The starting design is an 82-residue helical minibinder directed at an HNH endonuclease from Perisivirus. All structures and effects on binding described here are computed predictions, not measurements.

Target sequence, possibly one domain of the protein: MDYDCISKLIKYSPESGKLFWVKRDDVCKSWNTRYAGKEAFTATLNGYKYGKILGKNYYAHRIAWLIMNGEFADEIDHIDGNRSNNIYNNLRSVSHQNNMKNITMQSNNNSGVVGVYWNRSRCKWHAQIGVNGKSHHIGYFSNIDDAVNSRKKYEDIFGYHKNHGKGV

Starting design: MSKEDKEMEEQMNELNEVREEMMEMLGAESKEELAEKILENKELIQSFSEEKRIKIMDVLQDIMQEYGLEFEPENEEIFKKR

The binder rests on the target mainly through its first and fourth helices. On helix 1, Glu4 pairs with target Arg62, while Met8, Met12 and Leu15 cover a patch that includes target Leu45 and Tyr50. Helix 4 hydrogen-bonds along the target loop from Phe41 to Thr44, and its end reaches target Arg34 and Tyr35. Every edit is made in the binder, on the best design so far.

## Variant 1

Asp5→Glu lengthens a helix 1 side chain that has no stable contact with the target. Predicted affinity turns out about the same. Glu5 forms a salt bridge with target Arg62, perhaps offset by the loss of the backbone hydrogen bond from binder Tyr67 to target Arg34. The edit is not kept.

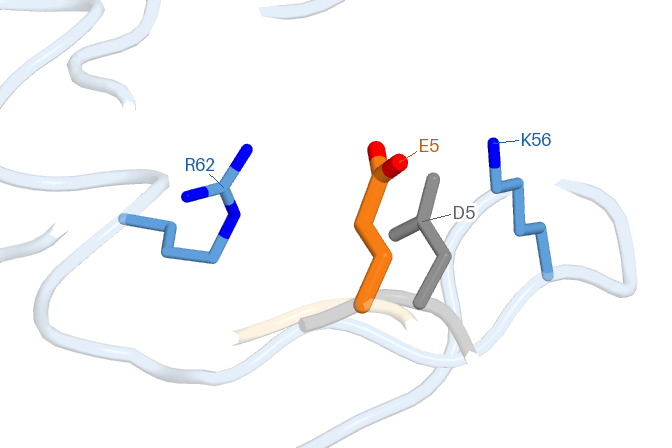
Asp5→Glu near target Lys56 and Arg62, with the old side chain gray, the new one orange and target residues blue. Dashes in these pictures mark polar contacts in a single prediction; some don't hold up in repeat predictions, and the text doesn't count them.

## Variant 2

Glu4→Asp, Gln65→Glu and Gly68→Val are combined. Glu4 bonds to target His61 and Arg62, Gln65 on helix 4 to the backbone of target Phe41, Thr42, Ala43 and Tyr50, and the backbone of loop residue Gly68 to target Tyr35. The edits are expected to weaken binding and are dropped.

The binder shifts. Asp4 keeps both partners but lies near the like charge of target Glu75, and Val68 rests against target Trp21 and Tyr35. Glu65 loses the backbone bonds, a plausible cost, since a carboxylate cannot donate hydrogen bonds as an amide does.

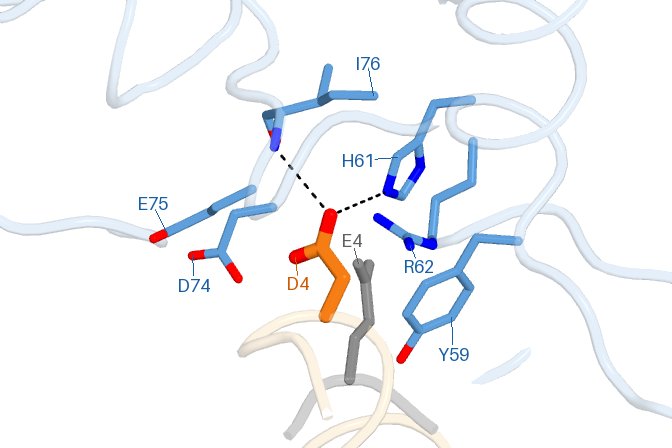
Glu4→Asp with target His61, Arg62, Glu75 and Ile76.

## Variant 3

Glu4→Tyr, Gln11→Phe and Gln61→Met replace side chains that hydrogen-bond to target His61, Asn46 and Thr44, respectively. The takeaway is that predicted binding deteriorates sharply, and none is kept. The binder cannot be placed reliably, possibly because both helices lose polar anchors at once.

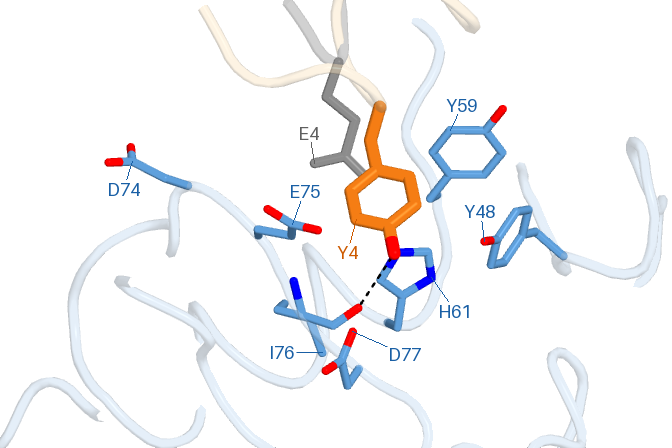
Glu4→Tyr with target Tyr48, Tyr59, His61 and Glu75.

## Variant 4

Gln11→Asn shortens a residue touching target Leu45 and Asn46, while Gln61→Tyr and Gln65→Tyr put rings in place of amides bonded to the target loop around Ala43. After these edits, the binder is predicted to bind more loosely, so they are set aside. Its position is uncertain, but tyrosines may be too bulky to reproduce the glutamines' bonds.

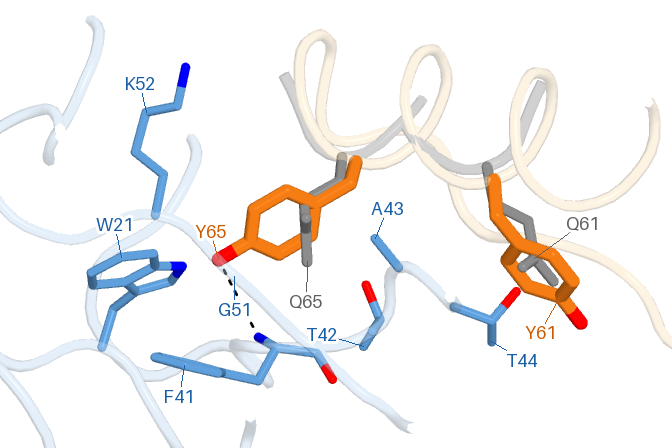
Gln65→Tyr and Gln61→Tyr beside target Phe41, Thr42, Ala43 and Thr44.

## Variant 5

Glu66→Gln removes a charge from a helix 4 residue whose backbone bonds to target Tyr35. The modelled effect on binding is neutral, and Glu66 stays. The bond persists, consistent with a contact that does not need the side chain's charge.

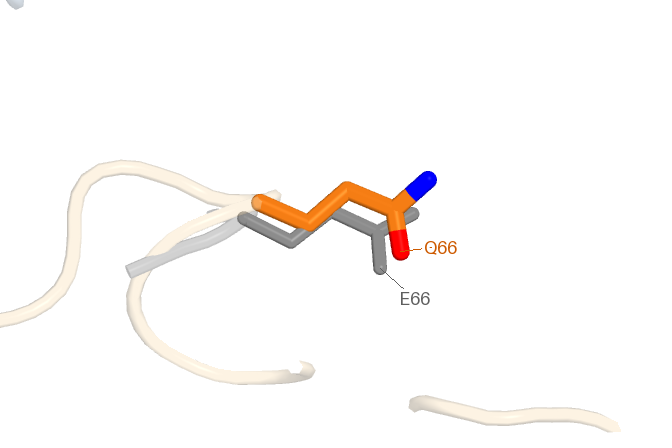
Glu66→Gln, with no target residue close enough to draw.

## Variant 6

Glu66→Phe places an aromatic ring at the same backbone contact with target Tyr35. What this does to predicted binding is weaken it greatly, and it is discarded. No dependable pose emerges, and the original contacts do not explain so large a loss.

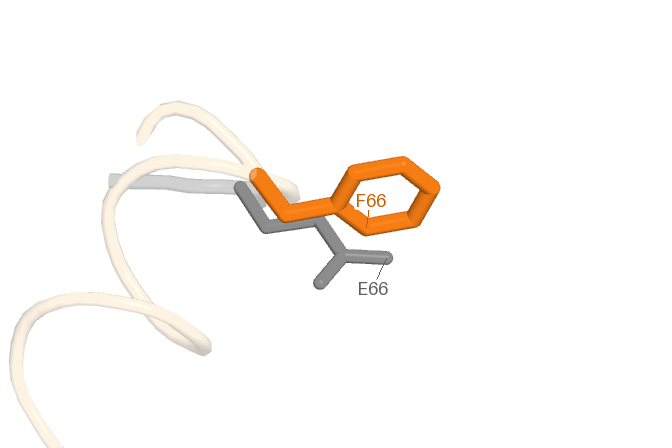
Glu66→Phe, with no target residue within drawing range.

## Variant 7

Glu4→Trp, Asp58→Thr and Asp62→Trp remove the salt bridge to target Arg62 and two helix 4 carboxylates bonded to target Thr44 and Tyr50. Computed affinity turns out far lower, and the edits are dropped. The binding mode is unresolved; two large rings may fit these polar sites poorly.

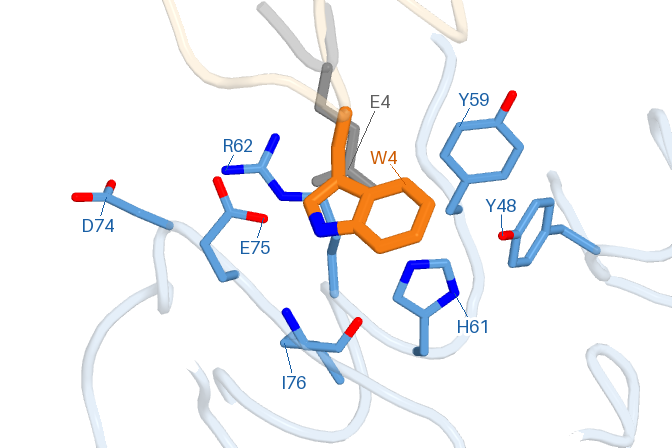
Glu4→Trp with target Tyr59, His61, Arg62 and Glu75.

## Variant 8

Glu4→Trp now accompanies Met12→His and Asp58→Gln. Met12 lies against target Leu45, Tyr50 and Asn57, while the two acids engage target Arg62 and Thr44. The set is expected to weaken binding severely and is not kept. No reliable placement is found. Trp4 is a suspect shared with the previous variant, though it is never tested alone.

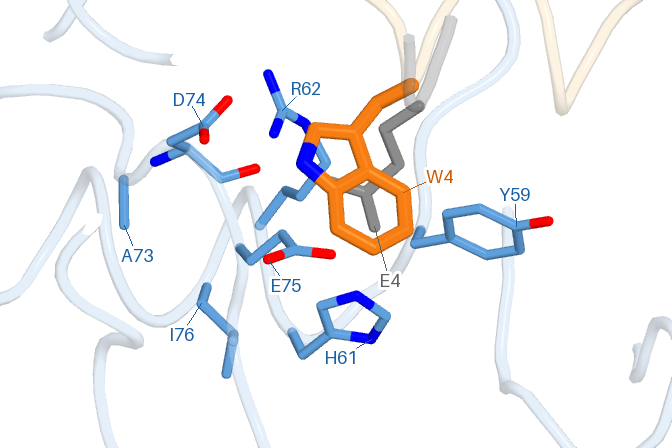
Glu4→Trp laid onto the earlier design's pose, near target His61, Arg62 and Glu75.

## Variant 9

Glu4→Lys reverses the charge facing target Arg62, Met8→Leu alters packing against target Tyr50 and Asn57 to Tyr59, and Gly68→Glu adds a side chain beside target Tyr35. Here the prediction is that binding deteriorates, so the starting design stands.

In a shifted pose, Lys4 contacts target Tyr48 and Tyr59 instead of His61 and Arg62. Leu8 no longer reaches target Tyr50, and Glu68 only grazes target Arg34 and Tyr35. Any of these losses could contribute.

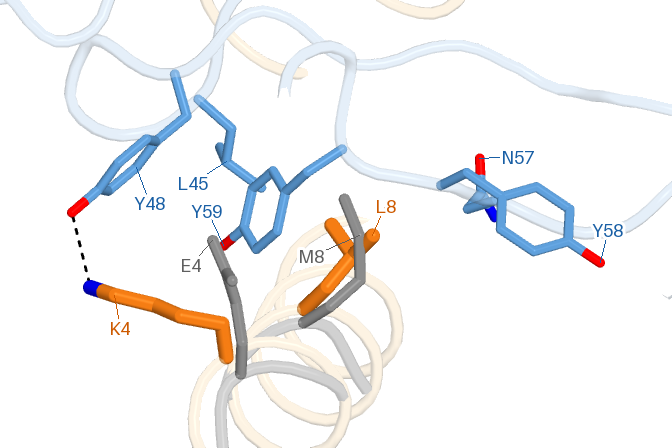
Met8→Leu and Glu4→Lys near target Tyr48, Asn57, Tyr58 and Tyr59, with the old binder laid onto the new pose.

## Variant 10

Met8→Thr, Asp62→Ile and Gln65→Ile put β-branched side chains at helical positions that all touch target Tyr50. After these edits, modelled binding is much looser, and they are rejected. The pose is uncertain. Likely costs include threonine's short reach and the inability of isoleucine side chains to hydrogen-bond.

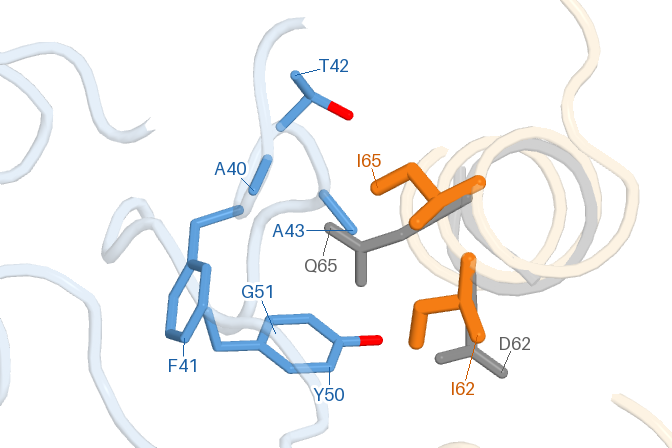
Gln65→Ile and Asp62→Ile laid onto the earlier design's pose, beside target Phe41, Thr42, Ala43 and Tyr50.

## Variant 11

Met12→Lys introduces a charge where methionine meets target Leu45, Tyr50 and Asn57. The prediction is strongly unfavorable, and Met12 is retained. New contacts cannot be assigned with confidence, but this largely nonpolar patch probably cannot repay the cost of stripping water from lysine.

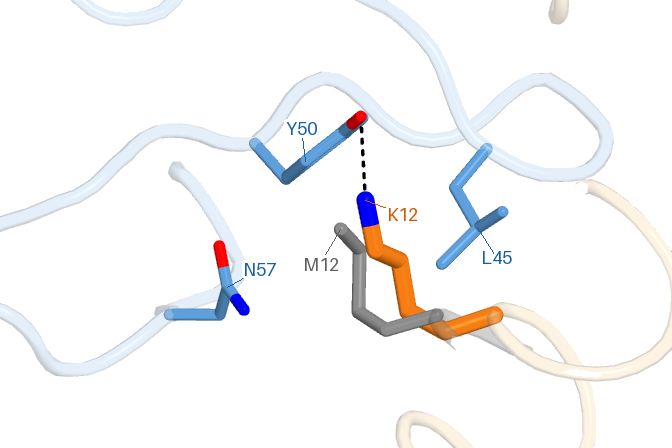
Met12→Lys with target Leu45, Tyr50 and Asn57.

## Variant 12

Ser2→Ile, Met8→Gln and Gly68→Leu change a loop residue that brushes target Arg62, the methionine on the target's tyrosine patch, and the glycine bonded to target Tyr35. Their computed effect is to weaken binding greatly, and all are dropped. With no trustworthy pose, a polar amide on the patch and the loss of a flexible glycine are both possible causes.

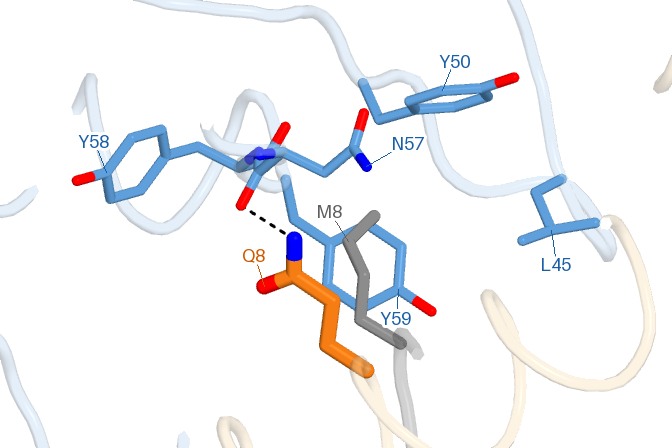
Met8→Gln with target Leu45, Tyr50, Asn57, Tyr58 and Tyr59.

## Variant 13

Gln65→Asn shortens by one carbon the side chain bonded to the backbone of target Phe41 to Ala43 and Tyr50. Predicted affinity turns out far lower, so Gln65 stays. The binder has no well-defined placement. Because the amide is preserved, the result suggests that reach is critical here.

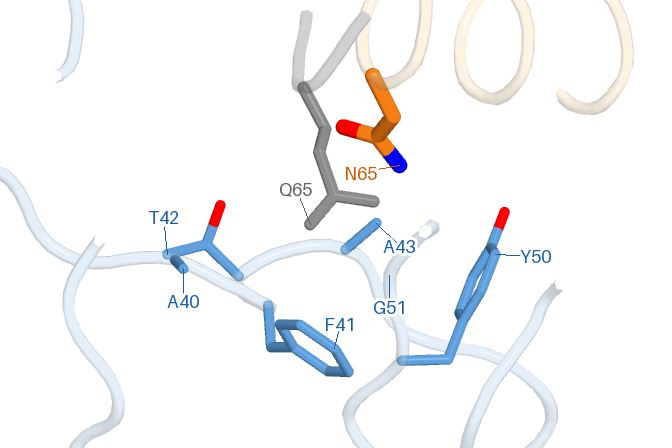
Gln65→Asn with target Phe41, Thr42, Ala43 and Tyr50.

## Variant 14

Asp58→Glu lengthens by one carbon the helix 4 side chain bonded to target Thr44. The edit is expected to improve binding greatly and is carried forward in the best design so far.

Glu58 lies along target Thr44 and Leu45 and hydrogen-bonds to the backbone of Asn46 and Gly47 in the same loop. The added length probably brings the carboxylate within reach of backbone NH groups. Binder Lys55 also gains a bond to target Asn46, and binder Met8 a contact with target Leu45.

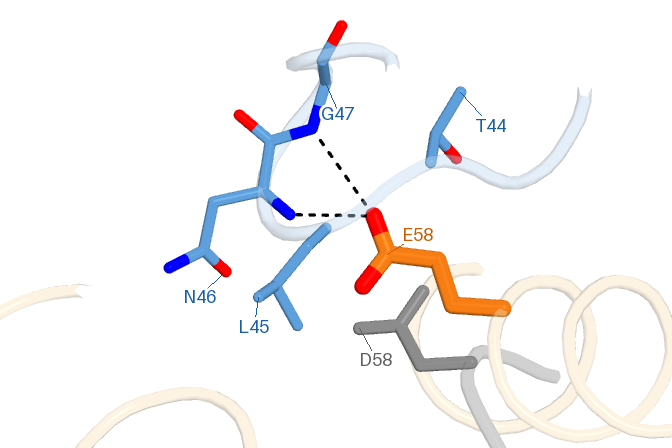
Asp58→Glu with target Thr44, Leu45, Asn46 and Gly47.

## Variant 15

Lys3→Arg, Leu15→Met and Gln61→Glu are combined. Lys3 on helix 1 scarcely reaches target Glu75, Leu15 rests on target Leu45, and Gln61 engages target Ala43 and Thr44. The takeaway is that predicted binding holds steady, and the edits are not adopted.

Arg3 forms a salt bridge with target Glu75 and touches target His96, while Met15 and Glu61 keep the old contacts. However, the pose shifts and binder Gln11 and Lys55 lose their bonds to target Asn46, which may cancel any gain.

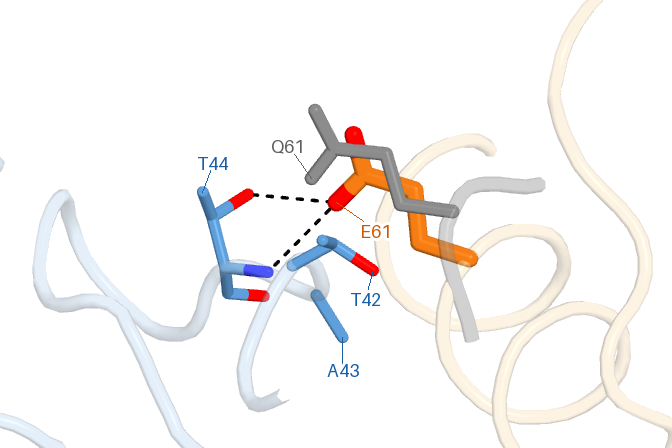
Gln61→Glu with target Thr42, Ala43 and Thr44.

## Variant 16

Glu58→Tyr replaces the carboxylate bonded to the backbone of target Asn46 and Gly47. After this edit, the binder is predicted to bind far more loosely, and Glu58 is retained.

Tyr58 still contacts target Thr44 to Asn46 but misses Gly47, and binder Met8, Met12 and Leu15 all lose contact with target Leu45. The ring may both suit the loop less well and disturb the neighboring helix's packing.

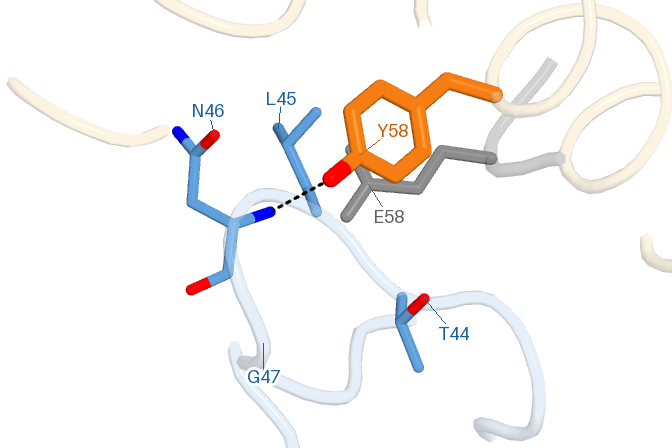
Glu58→Tyr with target Thr44, Leu45, Asn46 and Gly47.

## Variant 17

Gln61→Glu, Asp62→Met and Glu72→Lys are combined. Gln61 engages target Ala43 and Thr44, Asp62 hydrogen-bonds to target Tyr50, and loop residue Glu72 has no lasting target contact. The predicted effect is favorable, and all three are carried forward.

Glu61 keeps the glutamine's contacts, Met62 only skims target Ala43 and Tyr50, and Lys72 finds no steady partner. Binder Met8 loses its contact with target Leu45. These contacts do not explain the gain, and no single edit can be credited.

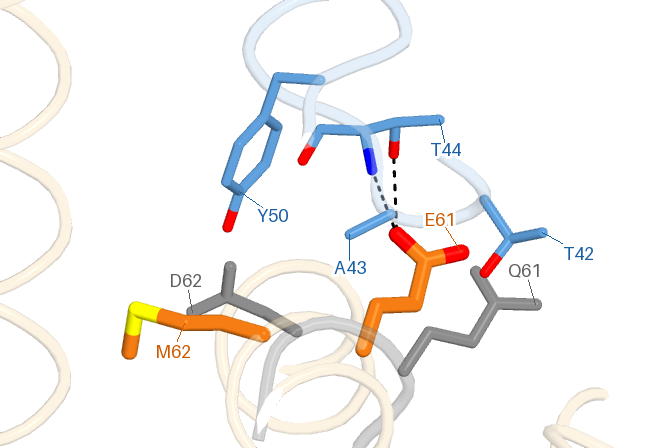
Gln61→Glu and Asp62→Met with target Thr42, Ala43, Thr44 and Tyr50.

## Final design and target preferences

The best design overall is variant 17, which carries Asp58→Glu, Gln61→Glu, Asp62→Met and Glu72→Lys. It has a confidently modelled interface and is predicted to bind far better than the starting design.

Final design: MSKEDKEMEEQMNELNEVREEMMEMLGAESKEELAEKILENKELIQSFSEEKRIKIMEVLEMIMQEYGLEFKPENEEIFKKR

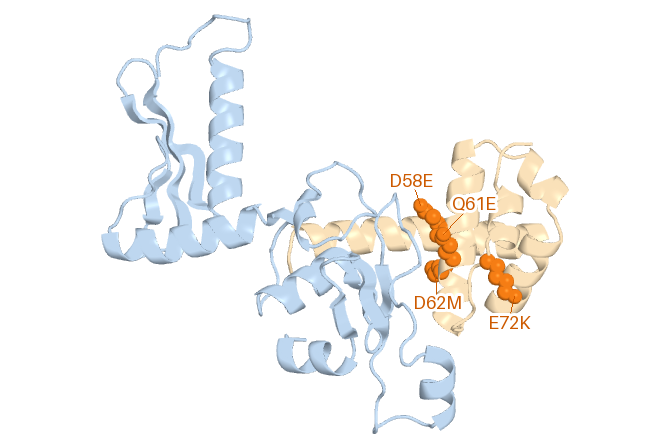
The final complex, with the target pale blue, the binder pale orange and side chains that differ from the start as orange spheres.

The predictions favor polar side chains on helix 4 that are long enough to reach the backbone of the target loop from Phe41 to Gly47. The clearest preferences are glutamate over aspartate or tyrosine at binder position 58, and glutamine over asparagine at 65. Position 61 accepts glutamine or glutamate, and the hydrogen bond from position 62 appears dispensable.

On helix 1, they favor nonpolar side chains at positions 8, 12 and 15 against target Leu45 and the nearby tyrosines, although only position 12 is tested alone. Combined edits also support keeping binder Glu4 opposite target His61 and Arg62, and binder Gly68 beside target Tyr35. The predictions argue against lysine at binder position 12, phenylalanine at 66 and, less directly, bulky rings in place of the polar contacts at 4, 11, 61 and 65.